The target is the bacterial manganese transport regulator.

Target sequence: MRSRNQEDYLRAIYCLYEEKKTGVKSSDISKYLEVSRASVSEMLKKLSGKQLVICEPYSLVILTKKGYDESLELTYKHRIIEVFLEDVLKCPDDTIHEEAHALEHAFSLDAVKRLEKLLKNPVICPDGKHIPKFK

Starting binder sequence: SRKLSKKEQNEILDNIAKTLDKIQASSPDNKEIKKLVKEAKKLIKEAKKADKKERQKLYEEIIDKFNLLLEADPKNYDKIARLALKVAQMSDQQ

Modelled complex:
């Protein structure tokens, strides 16, 4: 099972890629996650060693197919849980992201798929972003 | 690494075009892949002729086509992703 730190990076790269579509700078990851450039460099080496990203020193980062599929699953789970927290639990808007982050490891993919159906197959998460289609 | 000359960029673009031909050949009956490869190659030809300002704009358009191609041809995903990275690196150094 992947660590929460690794999953944070995969989701960050996925979200930044959604916005920019041109590859993701390590400096953008550093800003998004509020971590040092050194921490980003260390984690990118680890992710590259696991064949989840393609990167070179002082260069852009892009997800491999494996990295994209894992990031898509993580993002799907996160955004469905956000809808649950907002629509069912009525959590304050400023807490939803952190609560969803904490819960995404506790829910199995099967449980999230059942939750999606209970929520009537939402298309948009609370932040206005599309929920990835996951099979 | 030092800044790439126009000639060096054009050599990279030529190699990208050759890889696109191989990608299309691996899925010869897929009309969407054929269309996207054709459009990307047209943009590559234009980029080789363009001045610095227009070349930068064309690189962004080429990357957009590669992002669409990633969705259309998932079995070549890593190969296409590497092409997109090469163009993005050239765009970043302009």
């Amino acid at each position: 099972m992947r660590s929460r730190n690794q999953e944070d990076y995969l989701r960050a790269i996925y979200c930044l890629y959604e916005e920019k579509k041109t590859g993701v700078k390590s400096s953008d990851i550093s800003k998004y996650l509020e971590v040092s450039r050194a921490s980003v460099s260390e984690m990118l080496k680890k992710l590259s060693g696991k064949q989840l990203v393609i990167c070179e020193p002082y260069s852009l980062v892009i997800l491999t197919k494996k990295g994209y599929d894992e990031s898509l699953e993580l993002t799907y789970k996160h955004r469905i849980i956000e809808v649950f927290l907002e629509d069912v639990l009525k959590c304050p808007d400023d807490t939803i992201h952190e609560e969803a982050h904490a819960l995404e490891h506790a829910f199995s993919l099967d449980a999230v798929k059942r939750l999606e159906k209970l929520l009537k197959n939402p298309v948009i998460c609370p932040d206005g972003k599309h929920i990835p289609k996951f099979k | 690494s030092r800044k790439l000359s126009k000639k060096e960029q054009n050599e990279i673009l030529d190699n990208i075009a050759k890889t696109l031909d191989k990608i299309q050949a691996s899925s010869p009956d897929n009309k969407e892949i054929k269309k996207l490869v054709k459009e990307a190659k047209k943009l590559i030809k234009e980029a080789k002729k363009a001045d610095k300002k227009e070349r930068q704009k064309l690189y962004e358009e080429i990357i957009d086509k590669f992002n669409l191609l990633l969705e259309a041809d998932p079995k070549n995903y890593d190969k296409i992703a590497r092409l997109a990275l090469k163009v993005a690196q050239m765009s970043d150094q302009q």

All structures and binding outcomes here are computed predictions, and none has been measured in an experiment.

## Mutant 1: L85I

L85I comes out behind the starting sequence in the prediction. L85, on the binder's fourth helix, rests against the target's L60 and I62, and with isoleucine there is no reliable placement of the binder. Both side chains are hydrophobic and equal in size, so the difference probably lies in shape: isoleucine branches closer to the backbone.

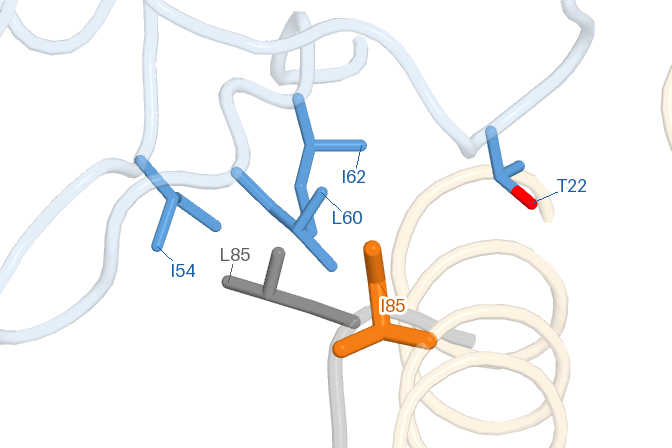
L85I, with the old side chain in gray, the new one in orange, and target residues T22, I54, L60 and I62 in blue. Dashes in these pictures mark polar contacts in a single prediction; the discussion ignores those that don't recur across predictions.

## Mutant 2: Y77H

Y77H also falls behind. The tyrosine, on helix 4, lies against the target's T64, K65 and Y68, while the histidine mutant has no dependable docking. A smaller, more polar ring may cover this patch less well.

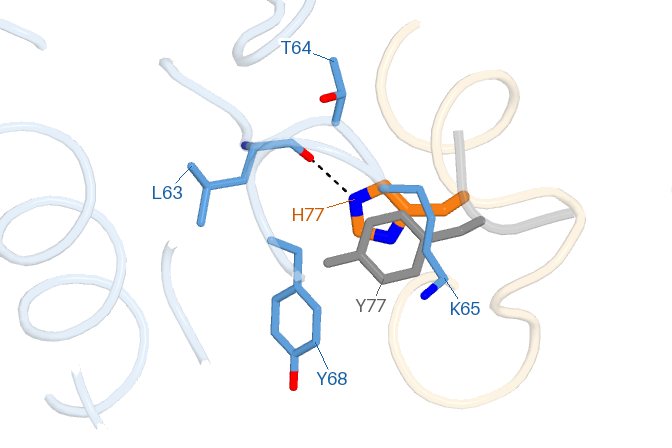
Y77H beside target residues L63, T64, K65 and Y68.

## Mutant 3: D92E

D92E comes out ahead in the prediction and becomes the parent sequence, the one on which further mutants are built. Either acid at this helix 4 position forms a salt bridge with the target's K25. Glutamate's extra carbon may make for an easier fit, and it generally suits helices better, but the contacts alone don't explain the gain.

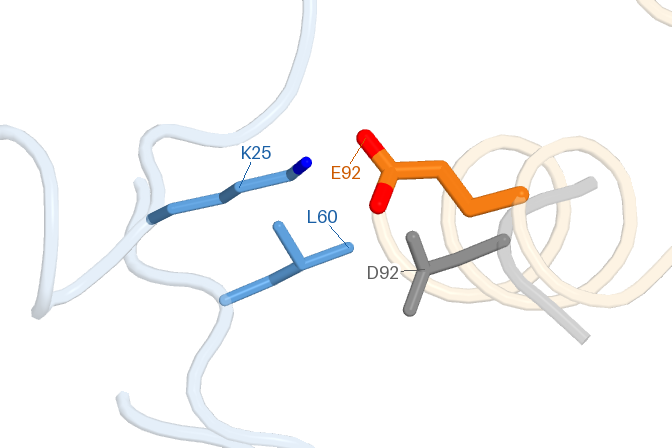
D92E with the target's K25 and L60.

## Mutant 4: E92S

The prediction puts E92S far behind the new parent. Serine cannot form the salt bridge to the target's K25, and the binder's position becomes uncertain. The lost charge could matter, as could serine's weak preference for helices, and this mutant cannot separate the two.

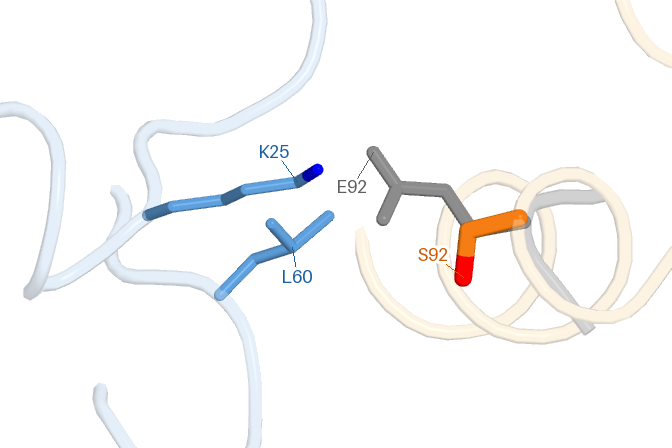
E92S near target residues K25 and L60.

## Mutant 5: A81M

A81M lands far behind the parent sequence. The small methyl group of A81, on helix 4, sits against the target's I62, and methionine yields no credible complex. There is probably too little room here for a long side chain.

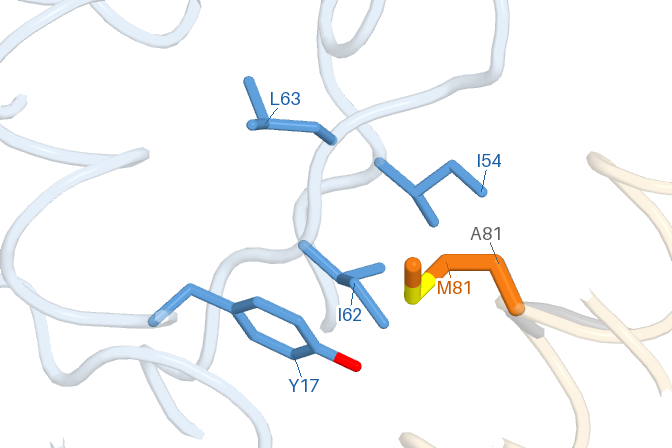
A81M laid onto the parent's pose, with target residues Y17, I54, I62 and L63.

## Mutant 6: Q89N

With Q89N, the binder moves ahead in the prediction, and the substitution joins D92E in the parent sequence. On helix 4, Q89 leans on the target's E56. The shorter asparagine instead meets the target's S59, hydrogen bonding to it and to the backbone of L60, while the binder's E92 also gains contact with L60. A shorter amide may let the helix settle more snugly against this strand.

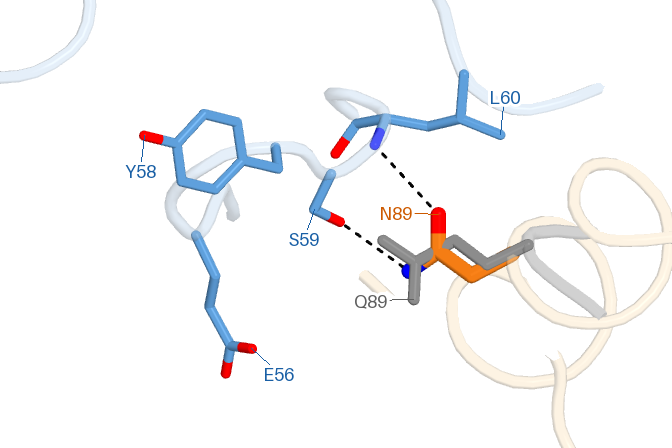
Q89N among target residues E56, Y58, S59 and L60.

## Mutant 7: Y77V

Y77V trails the parent by a wide margin. The ring that spans the target's T64, K65 and Y68 is gone, and no clear binding arrangement emerges. Valine is hydrophobic but probably too short to stand in for it.

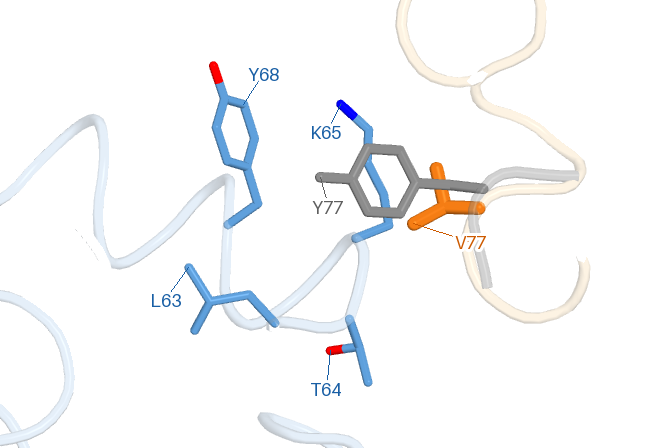
Y77V overlaid on the parent's pose, beside target residues T64, K65 and Y68.

## Mutant 8: D78V

D78V comes out far behind in the prediction. D78, on helix 4, touches the target's T64 and hydrogen bonds to the backbone of K65. Valine's side chain cannot make that bond, which may be why the mutant has no reliable placement.

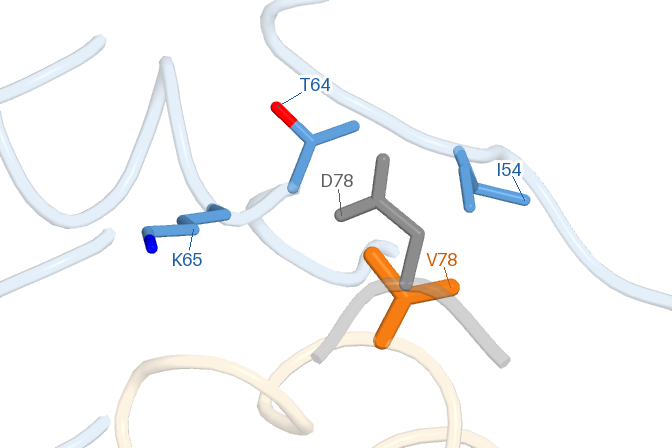
D78V with target residues I54, T64 and K65.

## Mutant 9: D78F

D78F, too, falls far behind, with its docking unresolved. Phenylalanine offers more surface than aspartate but no partner for the target's K65 backbone. Hydrophobic bulk appears to be a poor trade for that polar contact.

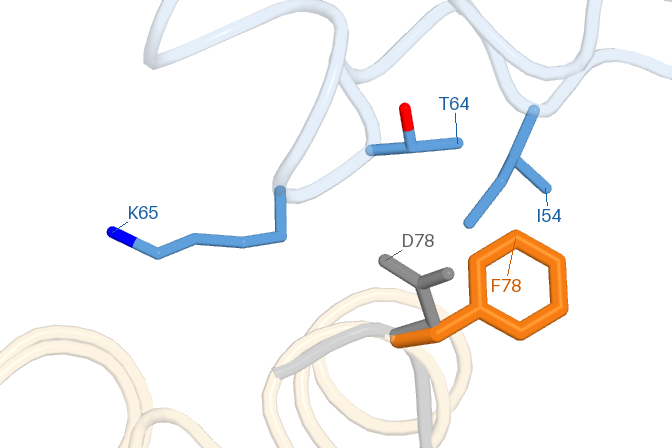
D78F laid onto the parent's pose, near the target's I54, T64 and K65.

## Mutant 10: N67V

The prediction places N67V far behind the parent. From helix 3, N67 hydrogen bonds to the target's Y17 and to the backbone of K21. Valine can supply neither bond, a likely reason that the complex becomes uncertain.

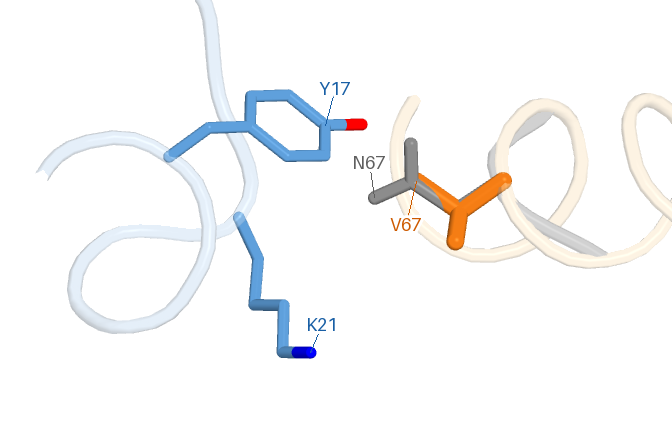
N67V superimposed on the parent's pose, with target residues Y17 and K21.

## Mutant 11: Y77H

Y77H, now made in the parent carrying Q89N/D92E, comes out far behind. As before, replacing the tyrosine that covers the target's T64, K65 and Y68 leaves no trustworthy complex. The substitutions farther along helix 4 do not appear to compensate.

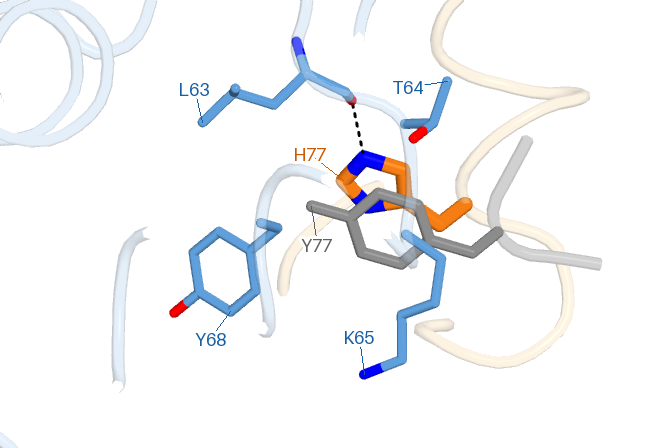
Y77H next to the target's L63, T64, K65 and Y68.

## Mutant 12: D78S

D78S ends up far behind the parent sequence, without a well-defined position on the target. Serine can hydrogen bond, but it is shorter than aspartate and uncharged. The site at the target's T64 and K65 seems to need more than polarity alone.

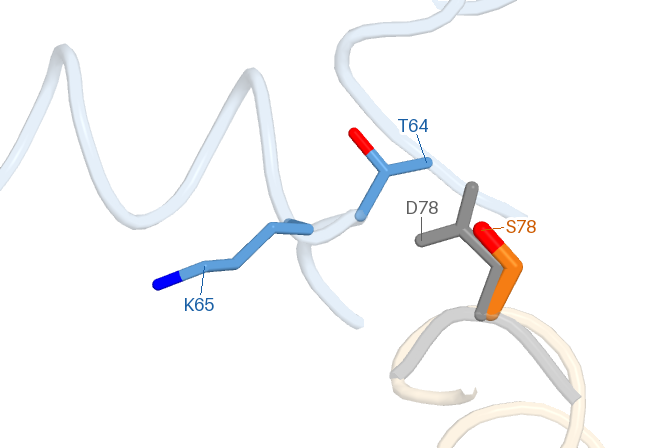
D78S laid onto the parent's pose, beside target residues T64 and K65.

## Mutant 13: N67R

N67R drops far behind in the prediction. Arginine has plenty of hydrogen bond donors, yet no convincing arrangement replaces asparagine's bonds to the target's Y17 and K21 backbone. Its length may be awkward, and its positive charge may sit badly near the target's K20 and K21.

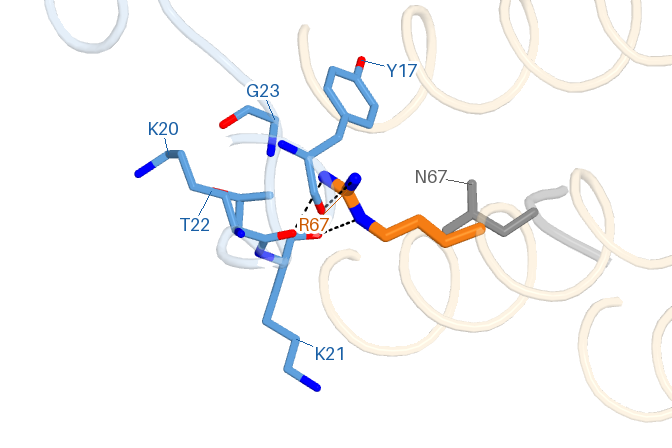
N67R with target residues Y17, K20, K21, T22 and G23.

## Mutant 14: A81V

A81V comes out a long way behind. Valine adds only two carbons where alanine meets the target's I62, yet the binder can no longer be placed reliably. Together with A81M, this suggests a tight fit with little room to spare.

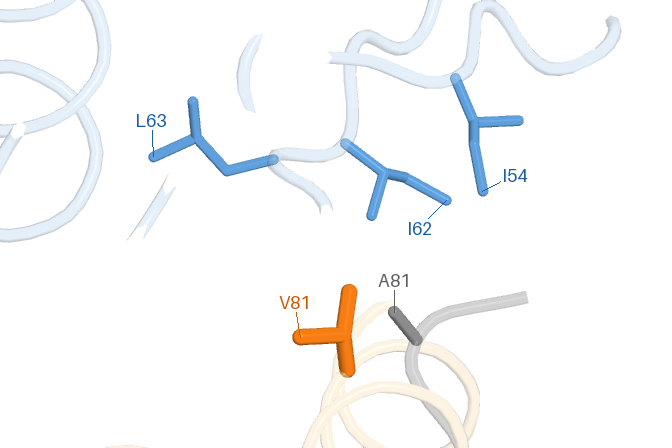
A81V facing target residues I54, I62 and L63.

## Mutant 15: L85A

L85A leaves the binder far behind its parent. Leucine here reaches the target's I54, L60 and I62, whereas alanine reaches only I62. Elsewhere, the binder's N67 loses its hydrogen bond to Y17, A81 its contact with I62, and N89 its hydrogen bond to S59.

The binder's A88 gains contact with the target's T22, and E92 gains a salt bridge to the target's K20, but these do not make up the difference. Leucine probably helps hold the whole interface in register.

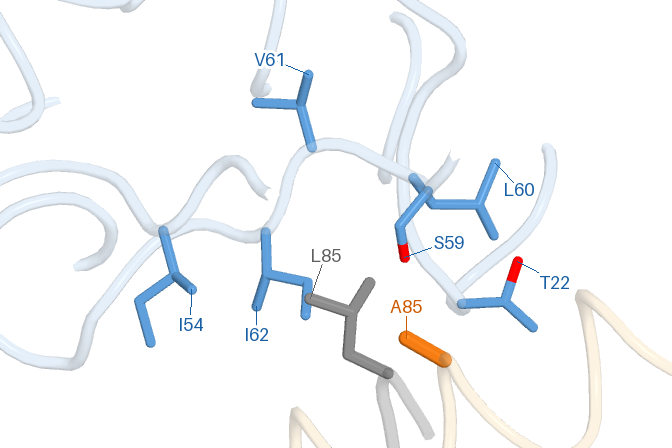
L85A with target residues including I54, L60 and I62.

## Mutant 16: L70M

L70M comes out ahead in the prediction and is carried into the parent sequence. At this helix 3 position, leucine and methionine both only graze the target's Y17. The binder's N67 now also rests against Y17, while N89 loses its hydrogen bonds to the target's S59 and L60 backbone. Flexible methionine may allow a small adjustment in fit, but the contacts give no clear explanation.

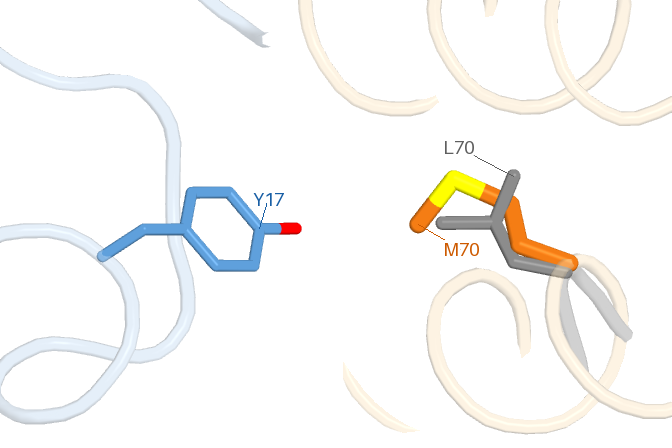
L70M beside the target's Y17.

## Mutant 17: D78E

D78E falls far behind the updated parent. Glutamate keeps the charge, but gives no dependable complex in place of the one where aspartate meets the target's T64 and K65 backbone. One extra carbon probably spoils the geometry of the hydrogen bond.

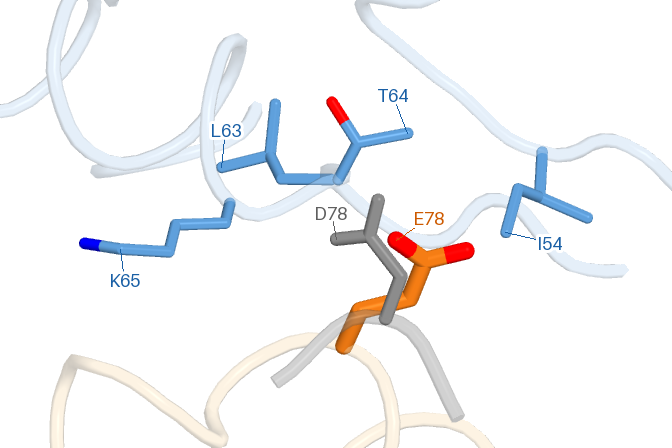
D78E among target residues I54, L63, T64 and K65.

## Mutant 18: E92A

E92A comes out about level in the prediction, and the parent keeps E92. Alanine gives up the salt bridge to the target's K25 and makes no consistent target contact, so the bridge looks dispensable in this parent. Glutamate and alanine both favor helices more than aspartate or serine, which could account for all four residues, although those two were compared in earlier backgrounds.

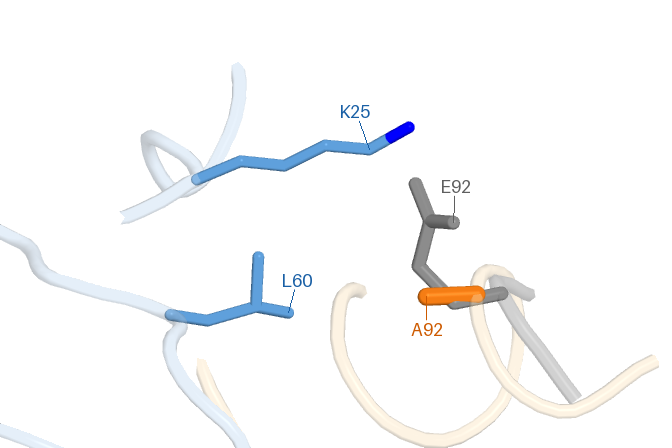
E92A near target residues K25 and L60.

## The resulting design

The best design carries L70M/Q89N/D92E. It comes out far ahead of the starting sequence, and its interface is predicted with confidence.

Final binder sequence: SRKLSKKEQNEILDNIAKTLDKIQASSPDNKEIKKLVKEAKKLIKEAKKADKKERQKLYEEIIDKFNLLMEADPKNYDKIARLALKVANMSEQQ

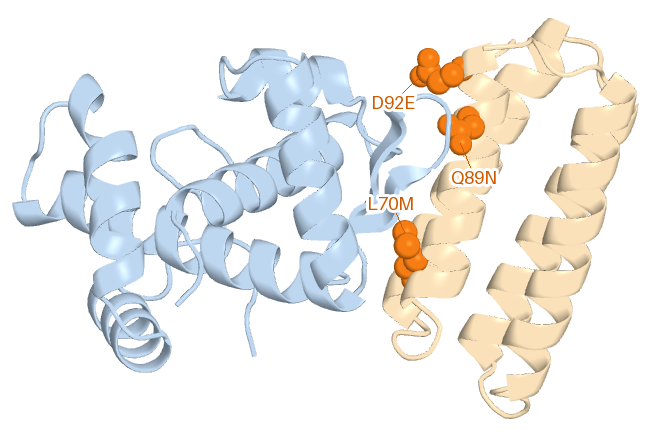
The whole final complex, with the target in pale blue, the binder in pale orange and the side chains of L70M/Q89N/D92E as orange spheres.

## What this target wants from a binder

The predictions favor a helix 4 that fits closely against the target's hydrophobic I54, L60 and I62. That calls for leucine at binder position 85 and a small alanine at 81, with R82 also contacting I54. Nearby, they favor tyrosine at 77 to cover the target's T64, K65 and Y68, and aspartate at 78 to bond to the K65 backbone. On helix 3, the compact amide of N67 links the target's Y17 and K21 backbone, while I63 touches the target's T22. I63 and R82 are never varied, so their importance is untested.

At the edges of the interface, the predictions prefer methionine to leucine at 70 and asparagine to glutamine at 89, though N89 ends up resting on the target's L60 without its hydrogen bonds. Position 92 does well with either glutamate or alanine, both helix-friendly residues.

The changes to avoid, as far as predicted binding goes, are enlarging A81, shortening or reshaping L85, shrinking Y77, putting serine at 92, and replacing N67 or D78. Even conservative swaps such as L85I and D78E fall behind, which suggests that side-chain shape and length matter at the center of this interface, alongside charge and hydrophobicity.